The target was the Hpt domain-containing protein from Burkholderia cepacia complex; Hpt domains relay phosphoryl groups in bacterial signalling. The starting design was a minibinder built from three helices. Structures and outcomes alike were computed with a structural model, not measured; they are likely but unverified.

Target sequence: MLKPLSIETLDTALRRHAGRDAVSSGLMLERPSVAPAMTDEVRRTLHDATLHSLVAIRAALASGDADTLRIELHSMRGGFALAGDVEARDACASAEHAMRDGGPEALKRVWDSTEDAVRQALERLSTDDGPGSSKSGK

Starting design: SSSDKIKEAIEKLIELLIELLELFEKRVEEEDTDDEVFESATDFMVNFFRRIKKKVIDEFSDDDDDYEDVTGVLDPIDVLFEAELEEIKEIIN

Folding the sequences together gives this model.
């Protein structure tokens, strides 16, 4: 169980050390409490980071760069964990297992299905899909 | 004005970091998920912050005063963000 105090402590410290005016209320007022937890900025962040990882993995598969493959699969798994996208998270975890067990050659065999699952998750991020979308005419 | 642009960039980064931390707390609360999955999420957030920090610094690196203003703010934020993530990791474990 995470303490609300940790986020509040970080918020207070960030405001104090950032040197910005304390009256900036955008961080507290623009959060839609009834919509999904992901705002447009978080959604864009996860989307862009995932695209970066897909490009890096394509290049690493071509070059046999196992370290990059491990790093980028791990990162995508983490991003989809944050998004709550269980299908994409689990696809990345399975690909990570394949990479650990059989290296880049094993990853190559599952990459088409893995990339397909990831791109479907990117579509979900792009469309605000689901009833909890916060695209209400903004 | 470059001072206004610096403030805007820092405000957006702080908003994003807080939103990511709140989202992470929500995921931890909602799921009894594999420890490796949550470790991946914290690694994602640390690496993402470092990338954005670098982009913000590079945006203002042409002016020595702007560079020092940006790094003087972002370096302590980096320390605090990583400390908060370590605290969250301890709660999960």
């Amino acid at each position: 169980m995470l303490k609300p105090l940790s986020i509040e402590t970080l918020d207070t410290a960030l405001r104090r050390h950032a040197g910005r005016d304390a009256v900036s209320s955008g961080l507290m007022l623009e959060r839609p409490s009834v919509a999904p937890a992901m705002t447009d900025e978080v959604r864009r962040t996860l989307h862009d980071a995932t695209l970066h990882s897909l490009v890096a993995i394509r290049a690493a598969l071509a070059s046999g760069d196992a370290d990059t493959l491990r790093i980028e699969l791990h990162s995508m798994r983490g991003g989809f964990a944050l998004a709550g996208d269980v299908e994409a998270r689990d696809a990345c975890a399975s690909a990570e297992h394949a990479m650990r067990d059989g290296g880049p050659e094993a990853l190559k065999r599952v990459w088409d299905s893995t990339e397909d699952a990831v791109r479907q998750a990117l579509e979900r991020l792009s469309t605000d899909d689901g009833p909890g979308s916060s695209k209400s005419g903004k | 004005s470059s001072s206004d642009k610096i403030k805007e960039a820092i405000e957006k980064l702080i908003e994003l970091l807080i939103e990511l931390l709140e989202l992470f707390e929500k995921r931890v609360e909602e799921e009894d998920t594999d420890d490796e999955v949550f470790e991946s999420a914290t690694d994602f957030m640390v690496n993402f912050f470092r990338r954005i920090k670098k982009k913000v610094i590079d945006e203002f690196s042409d002016d020595d005063d702007d560079y020092e203003d940006v790094t003087g703010v972002l370096d302590p934020i980096d320390v605090l963000f990583e400390a908060e993530l370590e605290e969250i990791k301890e709660i999960i474990n």

In the starting pose, helix 1 of the binder supplied a greasy strip. I14 lay against the target's L14, L16 and L20 met the target's V42, and L23 and F24 reached the target's L82. Helix 2 mixed polar and greasy contacts: E36 formed a salt bridge with the target's R77, D43 hydrogen-bonded to the target's H74, and F44 filled a pocket lined by the target's L46, A49, G78, G79 and L82. Helix 3 added a smaller patch, with I77 on the target's L14 and E84 beside the target's S6 and L10. This design was the first current lead.

## Mutant 1: L23I and E25K

Both changes fell on helix 1. L23 had rested on the target's M38 and L82, and E25 on the target's I7. According to the prediction, L23I with E25K made the binder worse at holding the target, so the current lead stayed. I23 kept only faint contact with M38, V42 and L82, K25 had no lasting partner, and the pose shifted. The weaker greasy contact at position 23 may have contributed, although the two changes were not separated.

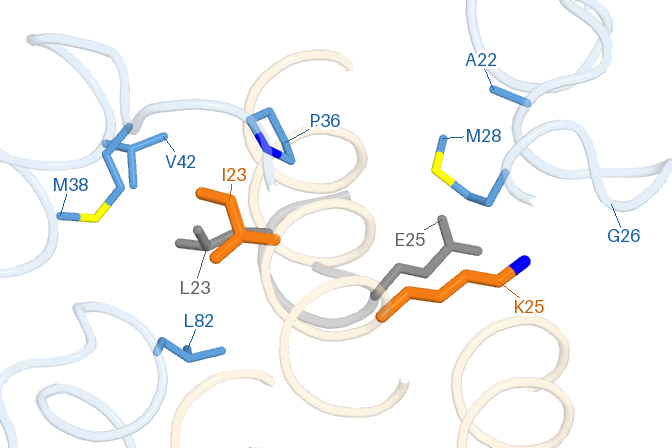
Close-up of L23I and E25K, with the old side chains in gray, the new ones in orange and target residues including M38, V42 and L82 in blue. Only one of the repeated predictions is pictured each time, with dashes for its possible hydrogen bonds; only those that persist from model to model count as bonds in the text.

## Mutant 2: L20K and V37F

L20, on helix 1, had sat against the target's V42. V37, on helix 2, had lain along the target's R89. L20K with V37F greatly weakened predicted binding to the target, and neither change was kept. The model gave no trustworthy placement for the pair, so new contacts could not be read. One plausible reason is that lysine put a charge where a greasy side chain had met a valine.

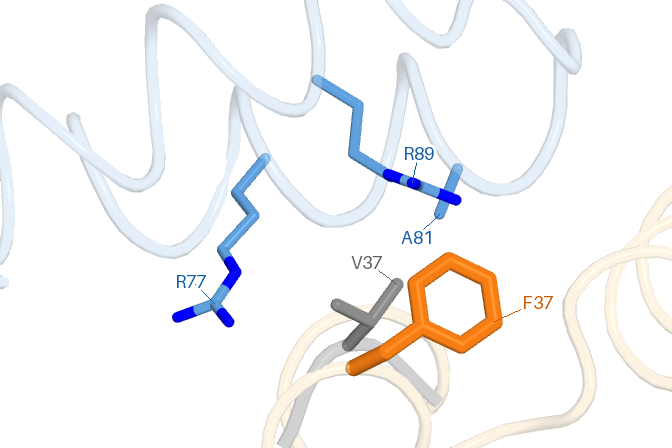
Close-up of V37F near the target's R77, A81 and R89.

## Mutant 3: L21S and E84Q

L21, on helix 1, had touched the target's L10, and E84, on helix 3, had touched the target's S6 and L10. Predicted binding after L21S with E84Q was far worse than that of the current lead, which was retained. Again the placement was too uncertain to interpret. Serine is small and polar, so it probably offered L10 less greasy surface than leucine had, but the share owed to each change is unknown.

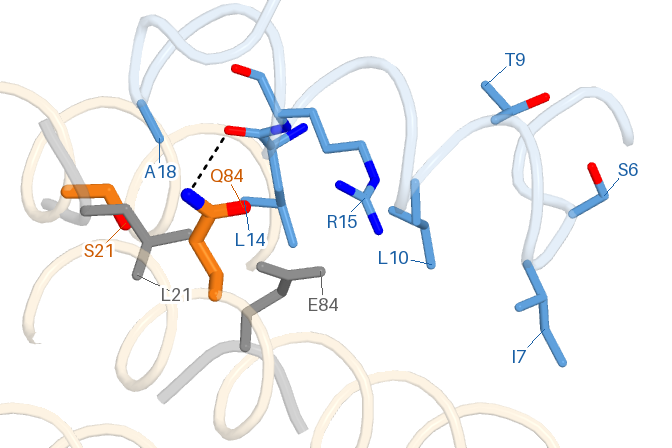
Close-up of E84Q and L21S around the target's S6, L10 and L14.

## Mutant 4: F48V and E84H

F48, on helix 2, had leaned on the target's T45. E84 still had its contacts with the target's S6 and L10. According to the prediction, F48V with E84H made the binder far better at holding the target, and both changes were carried forward in a new current lead. V48 still met T45, and H84 still met L10. These contacts looked much like the old ones and did not explain so large a gain, nor did they show which change mattered more.

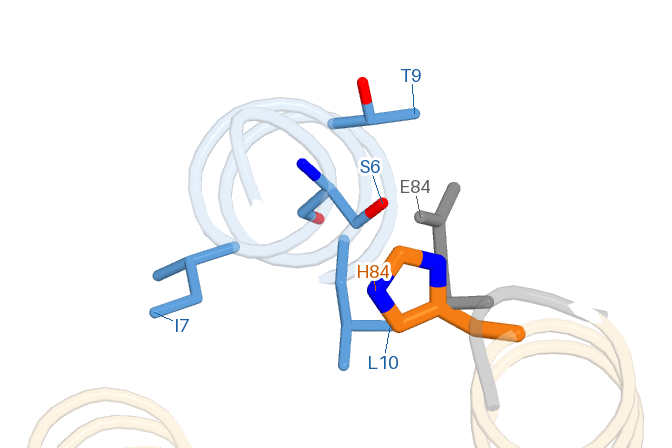
Close-up of E84H beside the target's S6, I7, T9 and L10.

## Mutant 5: L16H and R51S

L16, in the middle of helix 1, had covered the target's V42 and T45. R51, on helix 2, had only grazed the target's A49 and H52. L16H with R51S greatly weakened predicted binding to the target, and the current lead was unchanged. H16 touched E41 and V42 and gained a hydrogen bond to T45, while S51 touched nothing lasting. The new hydrogen bond evidently did not rescue the pair; the loss of a greasy side chain at position 16 may be part of the reason.

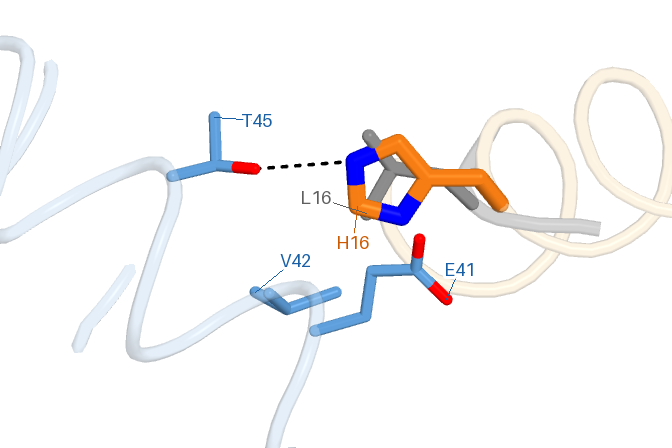
Close-up of L16H against the target's E41, V42 and T45.

## Mutant 6: I14V and I77Y

I14, on helix 1, had touched the target's L14 and L29, and I77, on helix 3, had also met the target's L14. Predicted binding after I14V with I77Y was worse than that of the current lead, which stayed in place. V14 kept L14 but not L29, and Y77 had no lasting contact. Valine is smaller than isoleucine, so reduced greasy cover around L14 is a reasonable inference for the pair.

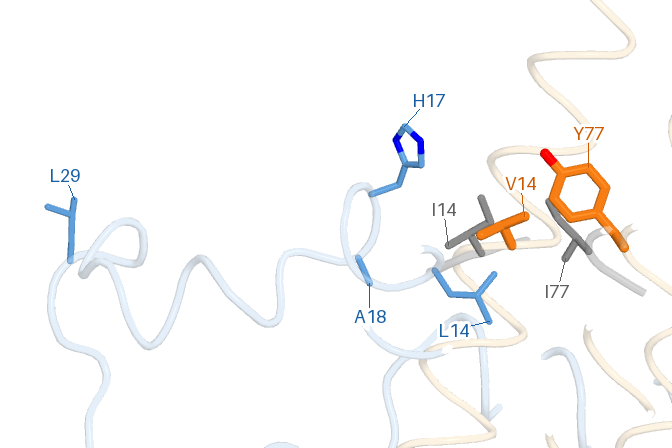
Close-up of I14V and I77Y near the target's L14, H17, A18 and L29.

## Mutant 7: V37D and S40A

Both changes sat on helix 2. V37 had lain against the target's R89, and S40 against the target's H74. According to the prediction, V37D with S40A made the binder better at holding the target, and both changes entered a new current lead. D37 formed salt bridges with the target's R77 and R89, while A40 rested on H74 and R77. The pose also shifted. The negative charge facing two arginines probably helped, though S40A was never tested apart from it.

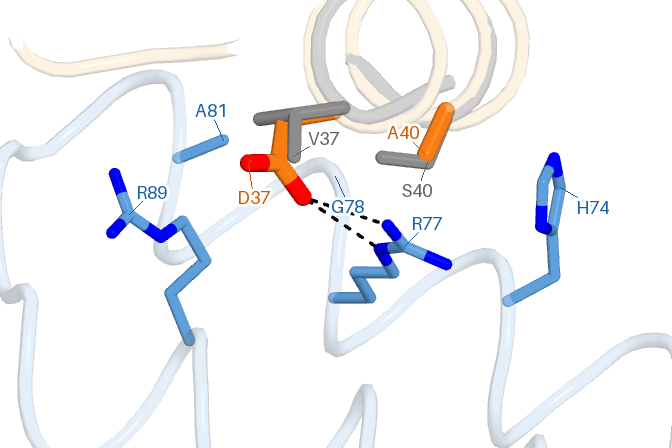
Close-up of V37D and S40A near the target's H74, R77 and R89.

## Mutant 8: E25A and V73S

E25 now touched the target's H17, and V73, on helix 3, only brushed the target's L2. E25A with V73S greatly weakened predicted binding to the target, so neither change was kept. Both new residues lacked lasting contacts, the pose shifted, and the hydrogen bond from the binder's E39 to the target's H74 disappeared. The modest contacts of the original residues did not account for the size of the loss.

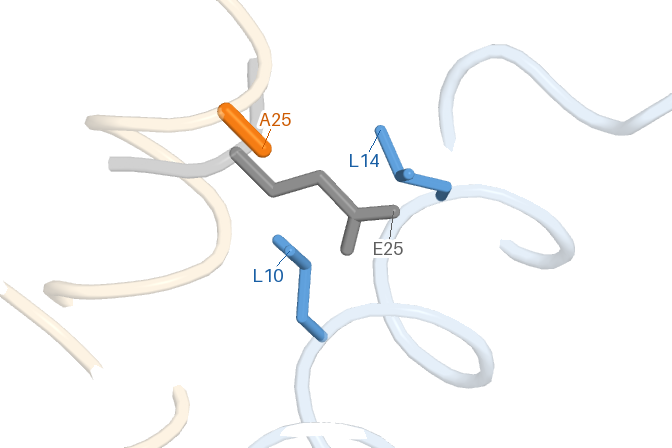
Close-up of E25A with the target's L10 and L14.

## Mutant 9: E11D and V73S

E11, on helix 1, had no lasting target contact, and V73 again had its slight touch on the target's L2. Predicted binding after E11D with V73S was far worse than that of the current lead, which was retained. Neither new residue gained a target contact, the pose shifted, and the E39 hydrogen bond to H74 was lost again. E11D kept the negative charge, so V73S was the likelier source of the harm, but the contacts did not show why.

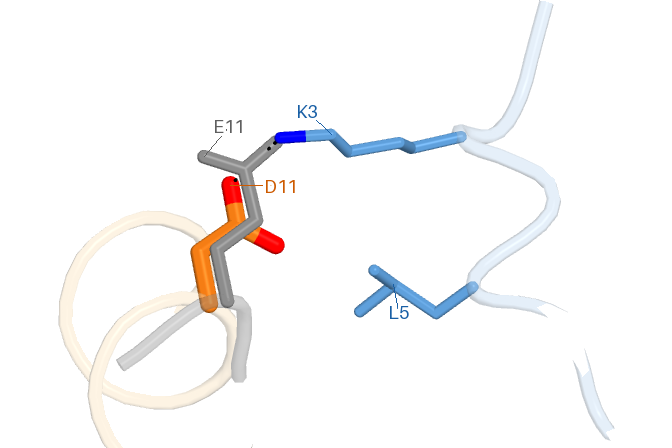
Close-up of E11D with the target's K3 and L5.

## Mutant 10: K7E and E11D

K7, near the start of helix 1, had lightly touched the target's L2; E11 had no lasting contact. According to the prediction, K7E with E11D made the binder neither better nor worse at holding the target, and the current lead was left as it was. E7 and D11 both lacked lasting contacts. Little was at stake at either position, which strengthened the suspicion that V73S had caused the loss in the previous mutant.

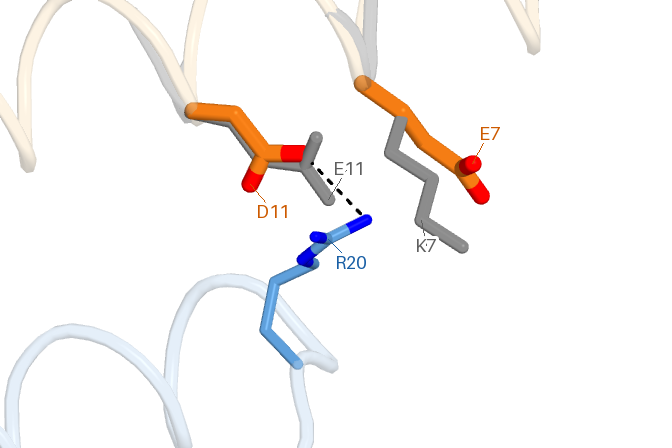
Close-up of E11D and K7E with the target's R20.

## Mutant 11: K7L and A40N

K7 had its light touch on the target's L2, and A40, on helix 2, rested on the target's H74 and R77. K7L with A40N weakened predicted binding to the target, so the current lead held. N40 kept both neighbours and added hydrogen bonds to the side chain and backbone of H74. However, the binder's D34 lost its salt bridge with R77, and E39 lost its hydrogen bond to H74. Those losses may have outweighed the polar gain.

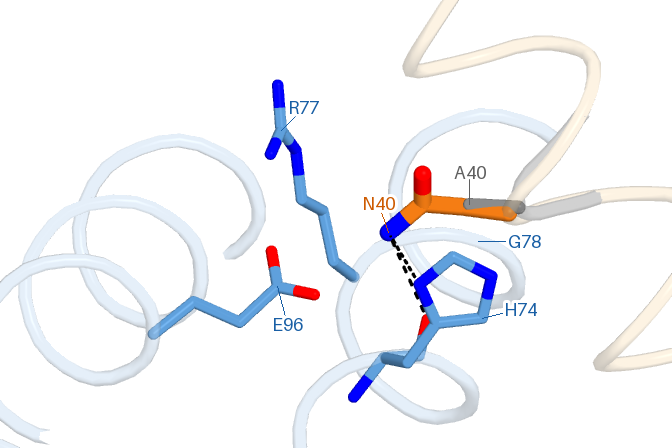
Close-up of A40N around the target's H74, R77, G78 and E96.

## Mutant 12: T33M and D69E

T33, in the loop between helices 1 and 2, had hydrogen-bonded to the target's R89. D69, on helix 3, had no lasting contact. Predicted binding after T33M with D69E was on par with that of the current lead, and neither change was adopted. M33 rested on the target's A81, as did D37, while E39 lost its bond to H74. The new greasy contact may have made up for the lost hydrogen bonds.

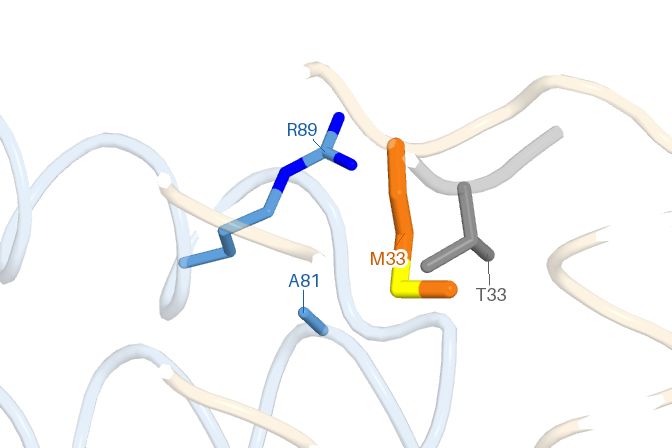
Close-up of T33M near the target's A81 and R89.

## Mutant 13: E29L and D32G

E29, on helix 1, had no lasting target contact, whereas the backbone of D32, in the loop, had hydrogen-bonded to the target's R89. According to the prediction, E29L with D32G made the binder worse at holding the target, and the current lead was kept. Neither new residue held a target contact. The pose shifted, D37 reached A81, and contacts from E39 to H74 and from A41 to G78 were lost. Losing the loop's hold on R89 is a possible cause.

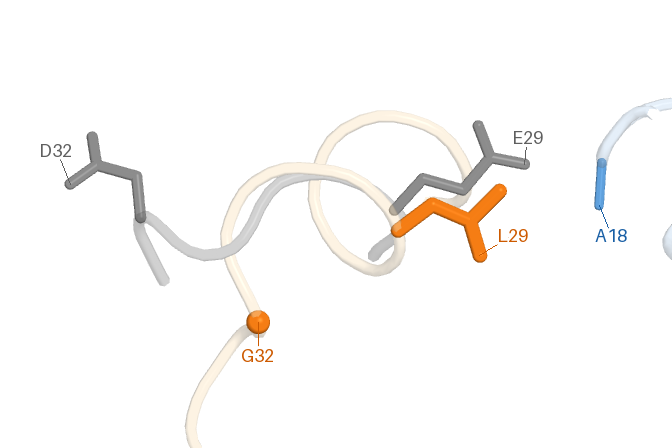
Close-up of E29L and D32G with the target's A18.

## Mutant 14: V73L and P76M

Both changes were on helix 3, where V73 had grazed the target's L2 and P76 the target's I7. V73L with P76M weakened predicted binding to the target, and the current lead remained. Neither larger side chain made a lasting contact, so extra greasy bulk did not translate into extra grip. The contacts themselves were too slight to explain the loss.

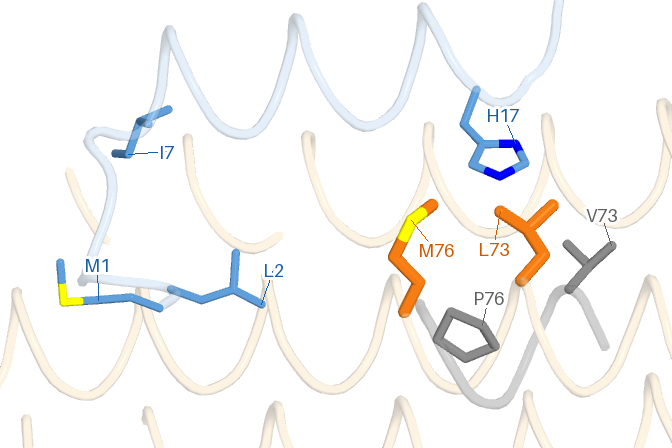
Close-up of V73L and P76M near the target's M1, L2, I7 and H17.

## Mutant 15: L23I and F81Q

L23 had covered the target's M38 and L82, and F81, on helix 3, had lain against the target's L14. Predicted binding after L23I with F81Q was far worse than that of the current lead, which stayed. I23 kept M38 and L82 and added V42, but Q81 had no lasting contact. The pose shifted: R51 gained a salt bridge with the target's E72, while E19 lost T39 and F44 lost L82. Replacing an aromatic ring with a polar side chain beside L14 was probably costly.

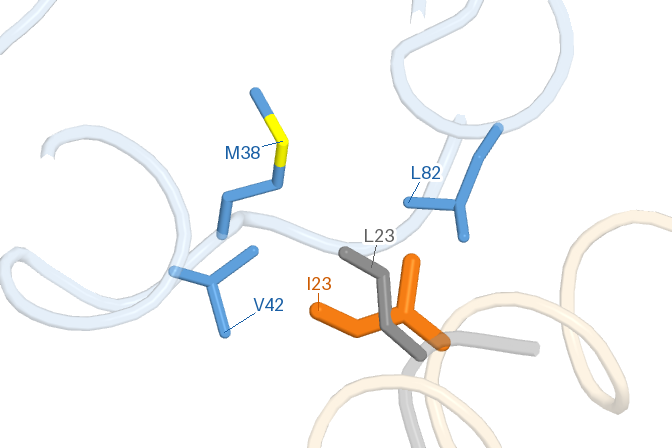
Close-up of L23I among the target's M38, V42 and L82.

## Mutant 16: E19G and L20M

E19, on helix 1, had hydrogen-bonded to the target's T39 and touched V42. Its neighbour L20 had covered the target's V42 and L82. According to the prediction, E19G with L20M made the binder no better or worse at holding the target, and the current lead was unchanged. G19 kept only a trace of V42, but M20 held both of leucine's partners. Methionine is also greasy, which probably explains why it could stand in.

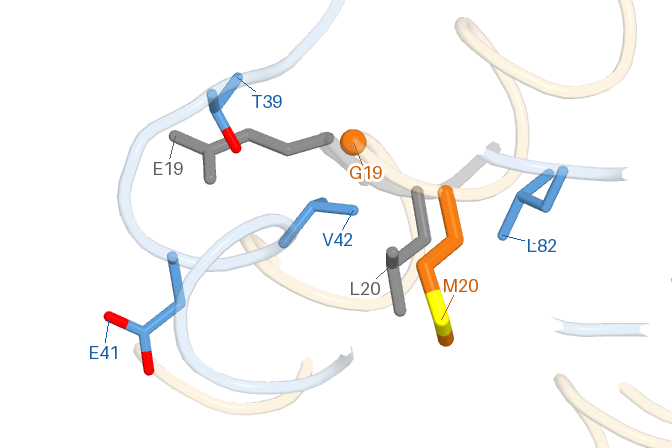
Close-up of L20M and E19G with the target's T39, E41, V42 and L82.

## Mutant 17: L21V and V48I

L21 now touched the target's L14, and V48, on helix 2, the target's T45. L21V with V48I left predicted binding to the target about unchanged, so neither change was taken up. V21 moved onto the target's L5, S6 and I7, and I48 stayed on T45. The pose shifted, with F24 reaching P4 and both D35 and F38 reaching L2, while A41 lost G78. Both replacements were still greasy, which fits the even result.

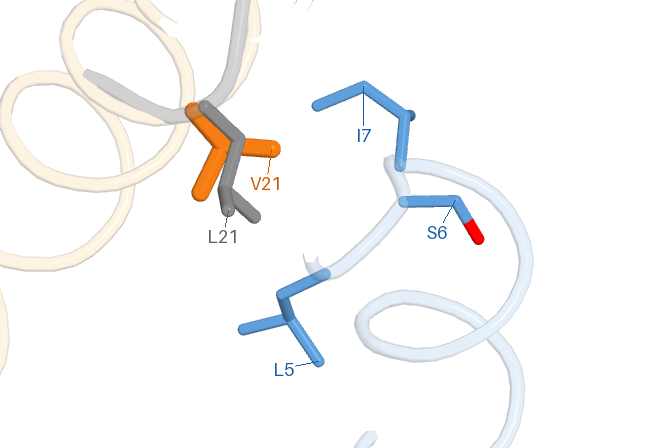
Close-up of L21V near the target's L5, S6 and I7.

## Mutant 18: D35Q and D43E

Both changes were on helix 2. D35 had no lasting target contact, while D43 had hydrogen-bonded to the target's H74. Predicted binding after D35Q with D43E was worse than that of the current lead, which was retained. Q35 touched the target's L2, but E43 kept only slight contact with H74, despite several new contacts elsewhere as the pose shifted. The same charge on a longer side chain apparently did not suit position 43 as well.

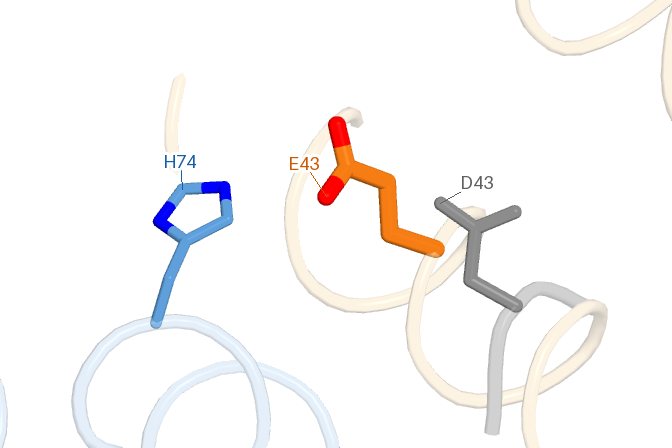
Close-up of D43E beside the target's H74.

## Mutant 19: E22R and L80F

E22, on helix 1, had lightly touched the target's H17, and L80, on helix 3, had skimmed the target's I7, D11 and L14. According to the prediction, E22R with L80F made the binder worse at holding the target, and the current lead stayed. R22 rested on I7 and F80 on L5 and T9. The pose shifted, bringing L21 to L5, F24 to P4 and F38 to L2. The contacts gained did not explain the loss.

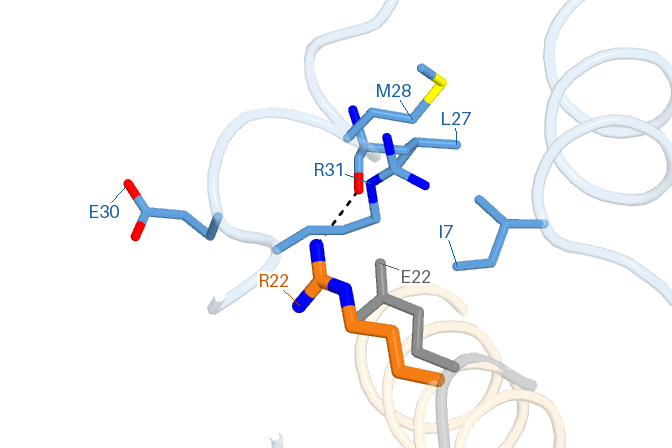
Close-up of E22R with the target's I7, L27, M28, E30 and R31.

## The final design

The best design overall was the lead set by V37D with S40A, which also carried F48V and E84H. It was predicted to bind far better than the starting design, with a confidently placed interface.

Final design: SSSDKIKEAIEKLIELLIELLELFEKRVEEEDTDDEDFEAATDFMVNVFRRIKKKVIDEFSDDDDDYEDVTGVLDPIDVLFEAHLEEIKEIIN

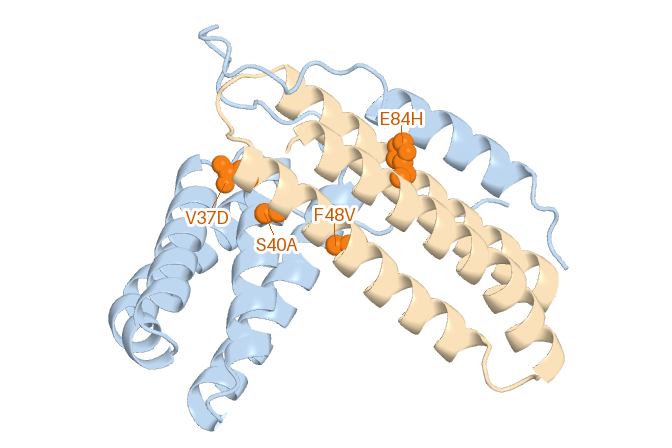
The whole final complex, with the target in pale blue, the binder in pale orange and the side chains that differ from the start as orange spheres.

## What this target wants from a binder

The predictions favor a greasy strip along helix 1 facing the target's L14, V42, T45 and L82. Leucine is the safest choice at positions 16 and 23, and isoleucine at 14. Position 20 appeared to accept methionine and position 21 valine, whereas lysine at 20 and serine at 21 each appeared in a pair that fared far worse. On helix 3, F81 is best kept against the target's L14, and I77 is better left alone.

Helix 2 faces the target's H74, R77 and R89, and there the predictions favor negative charge in the right places. Aspartate suits position 37, where it can pair with both arginines, and position 43, where glutamate came with a loss. Alanine beside them at position 40 is favored over asparagine, though neither change at that position was tested alone. At position 48, against the target's T45, valine or isoleucine serves well.

Some lessons are less certain. Histidine at position 84 came with a large gain, but alongside F48V. Valine at position 73 seems worth keeping, since both serine and leucine there accompanied losses that the contacts did not explain. Positions 7 and 11 tolerated acidic residues together.

What to avoid is polar or charged replacements within the greasy strip, even when they offer a new hydrogen bond. Single polar contacts are also a poor guide by themselves: the bond from E39 to H74 vanished in mutants that held level as well as in mutants that lost ground.